User: What chemical problem does this site on the abasic site processing protein from Pseudomonadota pose for a 67-residue minibinder?

The target sequence is: MCGRYTSTKPVEVYAELFKASAGNLFVEPRYNIAPTYDVLACRAMPAGRELTLLHWGLIPAWAEDKKIGYRTINARAETVAVKPAYRTAFRHRRCLIAADGFYEWRPGKPRKQPYYIRLKEGKPFAFAGLWERWEPEGVEPVDSCTIIVTTANGLVSQIHERMPVILSPKDYDLWLDPDMHEPEKVTPLLKPYPENEMEAYPVSLGVNSPMNEGEKLIKRL

The starting binder is: MSELEKEGRELFKEAGLSEEVFQKRWKEMIEIFFGDDDDIDEDDSYDLIYTFLSIYVYNYKKRRRNR

A model of the two together, with the target as the first chain:
């Protein structure tokens, strides 16, 4: 499960990276983003690309209640185009989820060891995401997202068997294209990021509790 | 499963939450993750359940601080 990550750069950095409008949006640096949080994402809207907050845990438009969002933290790249929870969003509602690193837990004794994984030099990046608007009659609408995951590259596989899909900036225009509805045109983007551009290191157990926050969580052990 | 339930129960107990509150939340998690559908393709149900039990405890503690 890719279920913890960081987004520590100012909103303006992500706005520039994604070529998106931030408006007056402010988000503090976050070092321990967990499922159900509102997360910074970029989506294509009629007026252009916008940065916004989306609930992490995708709620399909057809869902009877929000609880399905507990199961939709990640969408598997291998089946995302066909699973009922994701297939319409994969065609029509792709997004970029703002990040600059993520955690995975290496199995081991006496307990799992968390590792922080990022691009070299701590560069900001985007996860490949999907978004959805859930608005049943008489209920407050919810905009939500999921992170697409794929097989781990050679670096991440030493820690965990899956990794989030990280997109290169050269692919943002295709991924966000509101008129691109053909799954076969975007599926090739759902590949592991090159391991030689990434680094990983062990961090303290402090990240295990969602109550903990701060720069200390990404300090190298 | 029984190790996950044991760990979740301990987490709630340490936060001062009753066994009744834990059992209600536990049953809800089981229904959500082990309900009968294949609309979703997830492999990490146990890790997700523990994560959500932890978030419940975190939110409970946060509300008590804010009284």
């Amino acid at each position: 499960m890719c279920g913890r990550y960081t987004s520590t750069k100012p909103v303006e950095v992500y706005a520039e990276l994604f070529k998106a409008s931030a408006g007056n949006l402010f988000v503090e640096p976050r070092y321990n983003i967990a499922p159900t949080y509102d997360v910074l994402a970029c989506r294509a809207m009629p007026a252009g690309r916008e940065l916004t907050l989306l609930h992490w845990g995708l709620i399909p438009a057809w869902a009877e209640d929000k609880k399905i969002g507990y199961r939709t933290i990640n969408a598997r790249a291998e089946t995302v185009a066909v699973k009922p929870a994701y297939r319409t969003a994969f065609r029509h509602r792709r997004c970029l989820i703002a990040a600059d690193g993520f955690y995975e837990w290496r199995p081991g004794k006496p307990r799992k060891q968390p590792y922080y994984i990022r691009l070299k030099e701590g560069k900001p990046f985007a996860f490949a995401g999907l978004w959805e608007r859930w608005e049943p009659e008489g209920v407050e609408p919810v905009d939500s997202c999921t992170i697409i995951v794929t097989t781990a590259n050679g670096l991440v596989s030493q820690i965990h068997e899956r990794m989030p899909v990280i997109l290169s900036p050269k692919d943002y225009d295709l991924w966000l294209d509101p008129d691109m509805h053909e799954p076969e045109k975007v599926t090739p983007l759902l590949k592991p990021y090159p391991e030689n551009e990434m680094e990983a290191y062990p961090v303290s157990l402090g990240v295990n509790s969602p109550m903990n926050e701060g720069e200390k969580l990404i300090k190298r052990l | 499963m029984s190790e996950l339930e044991k760990e979740g129960r301990e987490l709630f107990k340490e936060a001062g939450l009753s066994e009744e509150v834990f059992q209600k939340r536990w049953k809800e998690m089981i229904e959500i993750f082990f309900g009968d559908d294949d609309d979703i393709d997830e492999d990490d149900s146990y890790d997700l359940i523990y994560t959500f039990l932890s978030i419940y405890v975190y939110n409970y503690k946060k509300r008590r601080r804010n009284r």

Advisor: The binder must cover exposed nonpolar groups, including the target's M1, P35, Y37, Y70, P210 and M211, while accommodating charged neighbors such as R4, K67, R71, R76, K112 and E161. All structures and outcomes here come from a prediction model and may not reflect real binding. Each variant is compared with the baseline, the best design so far.

User: In the binder's third helix, D43 forms a salt bridge with target R76, and D44 hydrogen-bonds to the backbone of target M1. Is D43→L + D44→V likely to be harmful to binding?

Advisor: Yes, likely harmful. Both new side chains only graze target R71, and binder D41 also loses its salt bridge to R76. Nonpolar groups cannot replace these polar bonds, which may explain the loss.

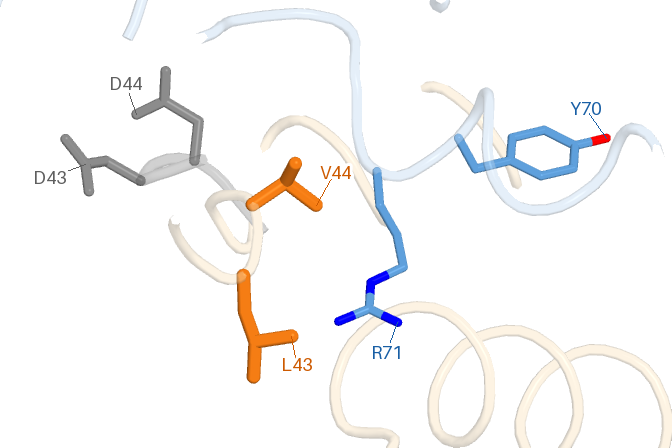
D43→L + D44→V near target Y70 and R71, with the old binder overlaid on the new pose, old side chains gray, new ones orange and target residues blue. The close-ups each come from a single predicted structure, whose polar contacts are dashed; the text goes by what most predictions agree on, which may be fewer bonds.

User: Farther along that helix, K61 rests against target M211. Does K61→E gain or lose predicted affinity?

Advisor: Neither; predicted affinity is conserved, and the baseline stays. Glutamate still touches M211, suggesting that this contact is indifferent to the sign of the charge.

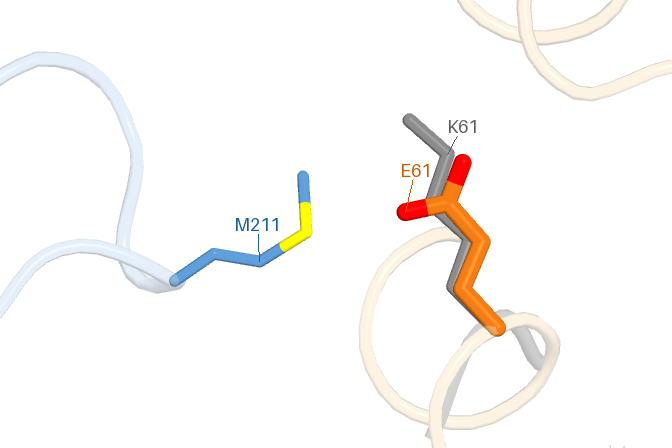
K61→E beside target M211.

User: The backbone of binder loop residue D38 hydrogen-bonds to target K83, while I55 in the third helix skims target A34, P35, T36 and P210. With D38→S + I55→L, is the binder predicted to become less sticky?

Advisor: No, stickier in the model, and both substitutions enter the baseline. L55 settles against target Y37 and P210, S38 just brushes R71, and binder D39 gains a salt bridge to K83. Closer nonpolar packing or the altered loop contacts could be responsible.

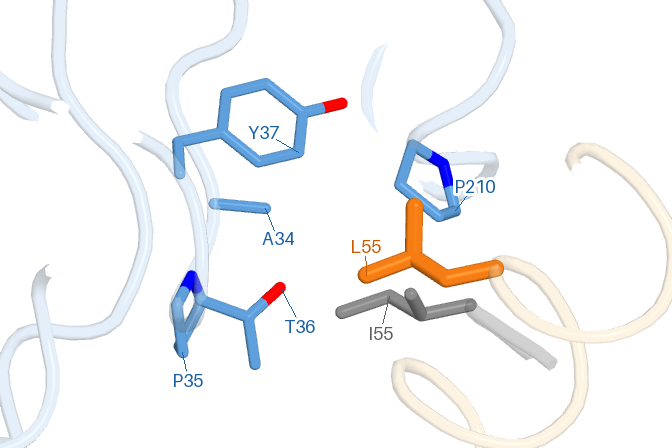
I55→L with target A34, P35, T36, Y37 and P210.

User: Also in the third helix, L48 contacts target M1 and I73, and F52 contacts P35, T36 and Y70. Is L48→A + F52→L likely to hurt binding?

Advisor: Yes, likely very harmful. A48 hardly reaches M1, and L52 keeps only Y70. Shrinking both side chains probably leaves this nonpolar patch poorly filled, though their separate costs are unknown.

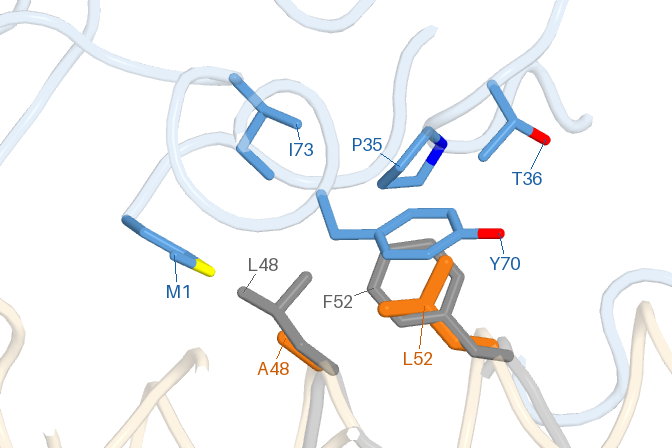
L48→A + F52→L with target M1, P35, T36, Y70 and I73.

User: F33, in the binder's second helix, lies against target Y70 and R71. Does F33→M gain or lose affinity in the model?

Advisor: It gains predicted affinity and joins the baseline. Methionine touches the same two residues, so the contacts alone do not explain the gain. Its flexible chain may fit them more comfortably than a rigid ring.

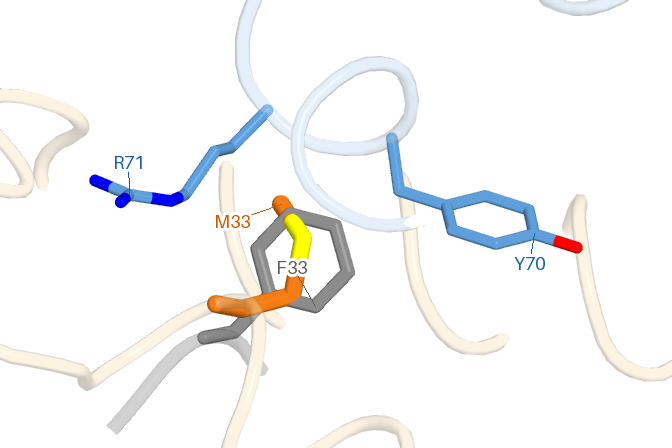
F33→M beside target Y70 and R71.

User: Binder L55 sits on target Y37 and P210, and Y58 on M211. Should L55→Y + Y58→F make the binder less sticky?

Advisor: Yes, it is predicted to be less sticky. F58 retains M211, while Y55 adds contacts with T36 and M211 and a hydrogen bond to the P35 backbone. However, the hydrogen bonds from binder R25 to target Y70 and binder T51 to target R4 disappear. The larger ring at 55 may disturb the fit elsewhere.

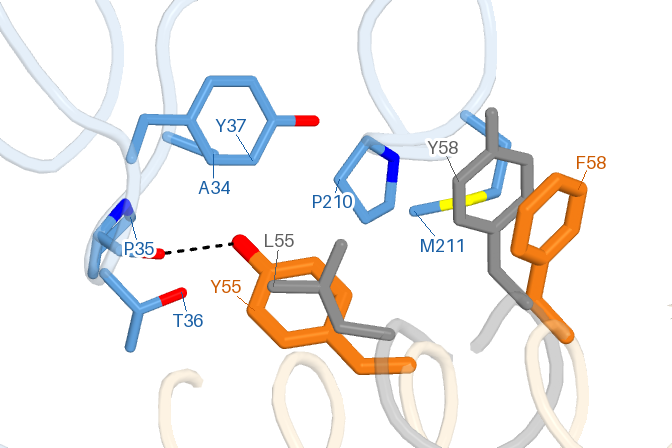
L55→Y + Y58→F with target A34, P35, T36, Y37, P210 and M211.

User: Binder D44 touches target M1, and S54 touches P210. Is D44→N + S54→F likely to be harmful?

Advisor: Yes, the predicted loss is large. N44 keeps M1 and F54 reaches S209 as well as P210, but the binder shifts position and loses the R25 and T51 hydrogen bonds. A bulky ring may not fit where serine does, though removing the charge at 44 could also contribute.

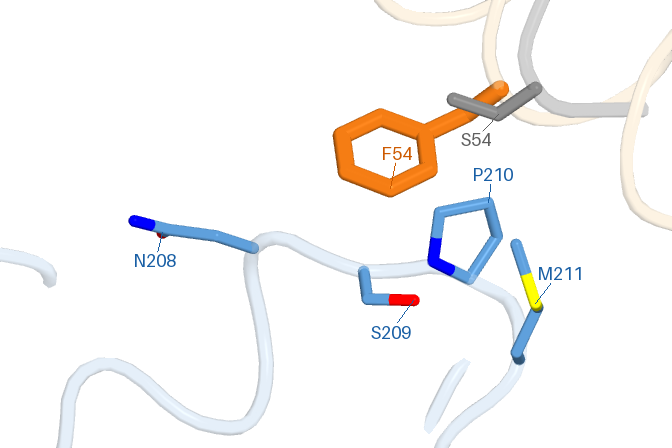
S54→F with target N208, S209, P210 and M211.

User: Binder loop residue D37 only grazes target R71, while F52 covers P35, T36 and Y70. Does D37→A + F52→M gain or lose predicted affinity?

Advisor: It loses a great deal in the model. Both new residues keep the same partners, although the R25 and T51 hydrogen bonds again vanish. Methionine may be a poor substitute for a flat ring at 52, but an effect of D37→A cannot be excluded.

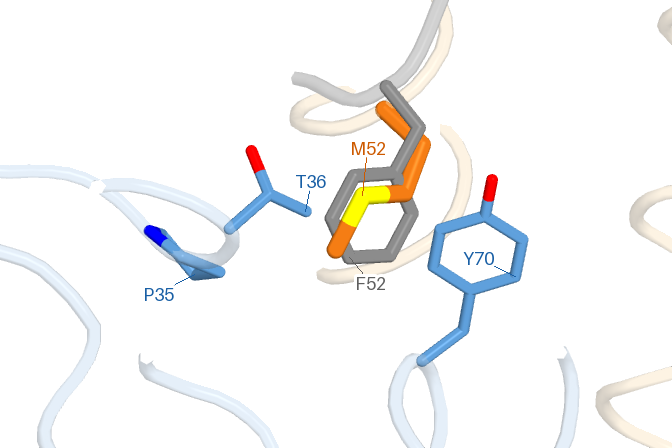
F52→M with target P35, T36 and Y70.

User: Binder D44 lies against target M1. With D44→W alone, is the binder expected to become less sticky?

Advisor: Yes, less sticky by prediction. Tryptophan makes only glancing contact with M1 despite its size. A small acidic side chain probably suits this spot beside the target's amino terminus better.

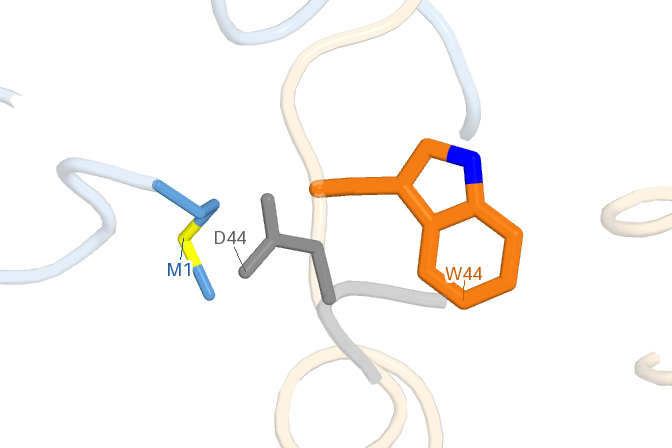
D44→W beside target M1, with the old binder overlaid on the new pose.

User: Is L55→Y by itself, replacing the leucine on target Y37 and P210, likely to harm binding?

Advisor: Yes, likely harmful. Tyrosine bonds to the target's P35 backbone and contacts P210 and M211, but leaves Y37. Binder S54 loses P210, and the R25 and T51 hydrogen bonds go too. A new hydrogen bond apparently cannot compensate for an ill-fitting shape.

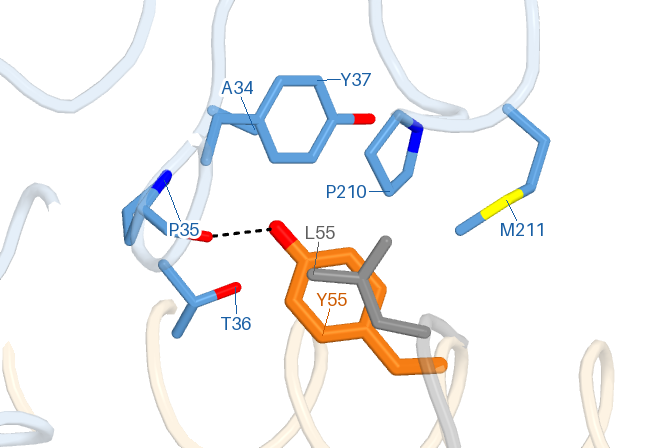
L55→Y with target A34, P35, T36, Y37, P210 and M211.

User: Binder D47 forms a salt bridge with target K112, and F52 rests on P35, T36 and Y70. Does D47→L + F52→Y gain or lose modelled affinity?

Advisor: Neither; predicted affinity is conserved, so neither is kept. L47 trades the salt bridge for contact with target M1. Y52 preserves the ring's contacts and adds a hydrogen bond to the Y70 backbone. The substitutions could each be neutral or could offset one another.

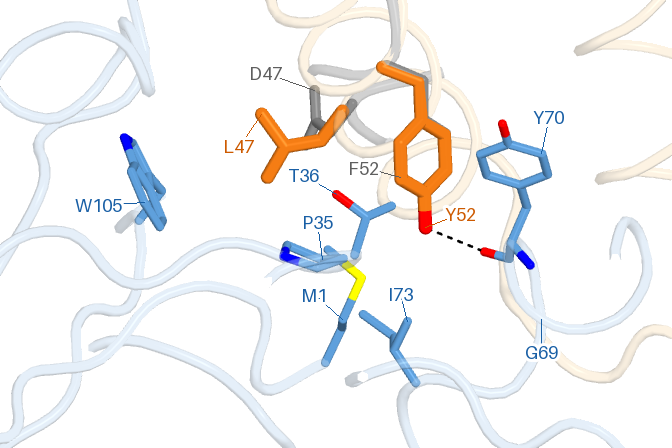
D47→L + F52→Y with target M1, P35, T36, G69, Y70, I73 and W105.

User: Binder D44 meets target M1, and L55 meets Y37 and P210. Is D44→N + L55→W predicted to make the binder less sticky?

Advisor: Yes, far less sticky in the model. The binder's placement is too uncertain to interpret its contacts. Excess bulk at 55 would agree with the tyrosine results, but D44→N also appears in another variant with a large predicted loss.

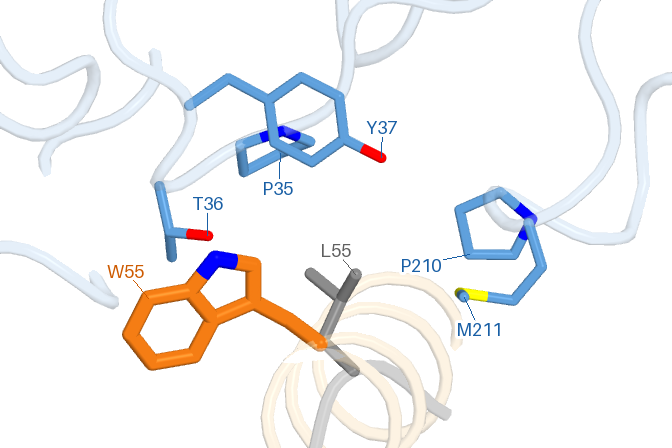
L55→W with target P35, T36, Y37, P210 and M211.

User: Binder F52 contacts target P35, T36 and Y70, and Y58 contacts M211. Is F52→Y + Y58→M likely to be harmful?

Advisor: No, likely beneficial, and both are carried forward. Y52 again adds its hydrogen bond to the Y70 backbone without giving up packing. M58 stays on M211, and binder V57 now joins it. Either the added bond or a closer fit around M211 could help, since neither substitution appears alone.

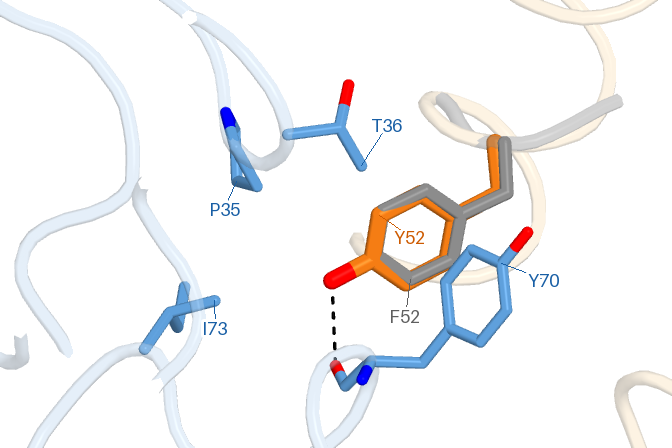
F52→Y with target P35, T36, Y70 and I73.

User: S2, in the binder's first helix, has no lasting target contact, while L55 lies on target Y37 and P210. Does S2→E + L55→I gain or lose predicted affinity?

Advisor: Neither; it is conserved in the model, and the baseline stands. E2 stays clear of the target, and I55 keeps both partners. Either branched aliphatic residue seems to fit here, which cautions against crediting leucine alone for the earlier gain with D38→S.

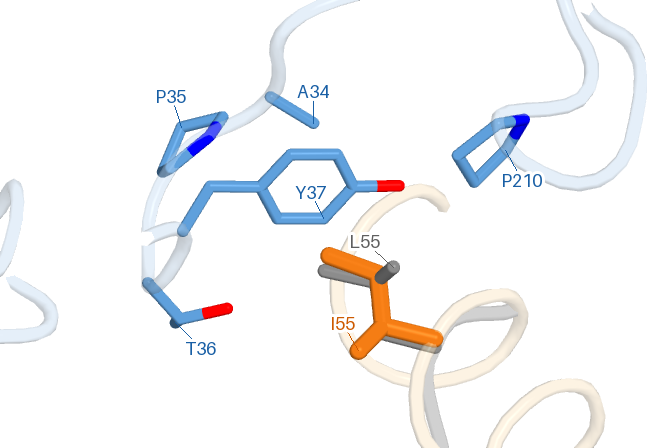
L55→I with target A34, P35, T36, Y37 and P210.

User: In this baseline, binder D43 has no persistent target contact. Should D43→E make the binder less sticky?

Advisor: No, it is predicted to be equally sticky and is not kept. The longer side chain forms a salt bridge with target K112. That pairing may add little because water competes for both charges.

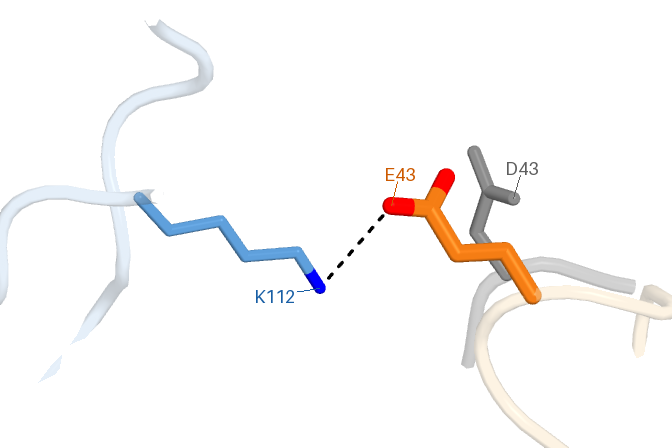
D43→E beside target K112.

User: Binder Y52 covers target P35, T36 and Y70 and bonds to the Y70 backbone. Is Y52→R likely to harm binding?

Advisor: Yes, likely very harmful. Arginine still touches and hydrogen-bonds to Y70, but abandons P35 and T36. Together with the leucine and methionine variants, this suggests that the site needs an aromatic ring's broad face.

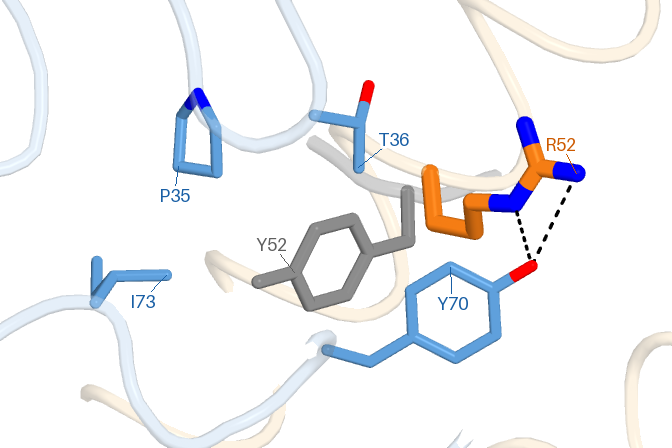
Y52→R with target P35, T36, Y70 and I73.

User: R64 and R67, at the binder's C-terminal end, make no steady contact with the target. Does R64→K + R67→Q gain or lose predicted affinity?

Advisor: Neither; predicted affinity is conserved, and the baseline is unchanged. The replacements also stay off the target, which probably explains why they matter little.

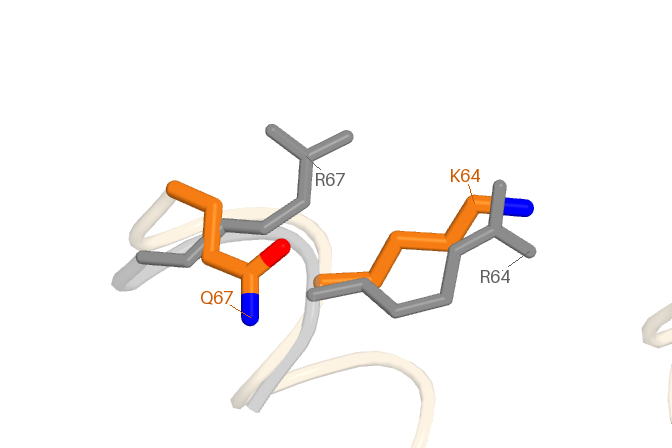
R64→K + R67→Q, with no target residue close enough to be drawn.

User: Which design comes out best overall?

Advisor: The one carrying F33→M + D38→S + F52→Y + I55→L + Y58→M. It is predicted to bind far better than the start, with a confidently modelled interface.

Its sequence is: MSELEKEGRELFKEAGLSEEVFQKRWKEMIEIMFGDDSDIDEDDSYDLIYTYLSLYVMNYKKRRRNR

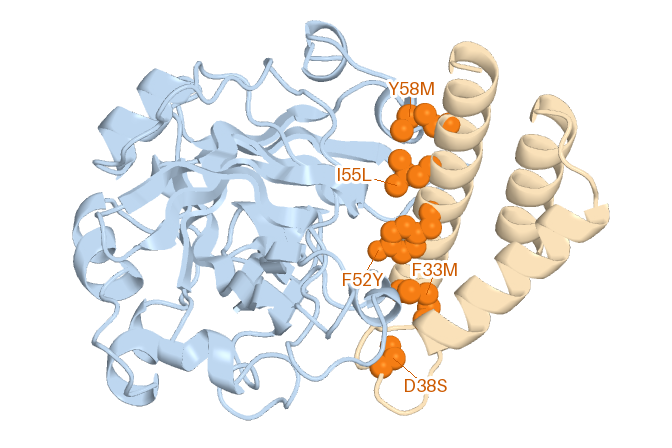
The whole final complex, with the target pale blue, the binder pale orange and side chains that differ from the start as orange spheres.

User: What does this target want from a binder?

Advisor: The predictions favor an aromatic ring at binder position 52 against target P35, T36 and Y70, with tyrosine also able to bond to the backbone. Around it, they favor aliphatic side chains: methionine at 33 on Y70 and R71, and leucine or isoleucine at 55 on Y37 and P210. The best design also places L48 on target M1 and I73, a small S54 on P210, and V57 and M58 on M211, though no variant isolates their contributions.

Among polar residues, the predictions favor keeping aspartate at binder 44 beside target M1. Binder R25, E28, T51 and D47 pair with target Y70, K67, R4 and K112, respectively, but an extra salt bridge brings no assured gain, and the binder's ends appear tolerant of change.

The changes to avoid, on these predictions, are removing the ring at 52, shrinking 48 and 52 together, and putting bulky aromatics at 44, 55 or possibly 54.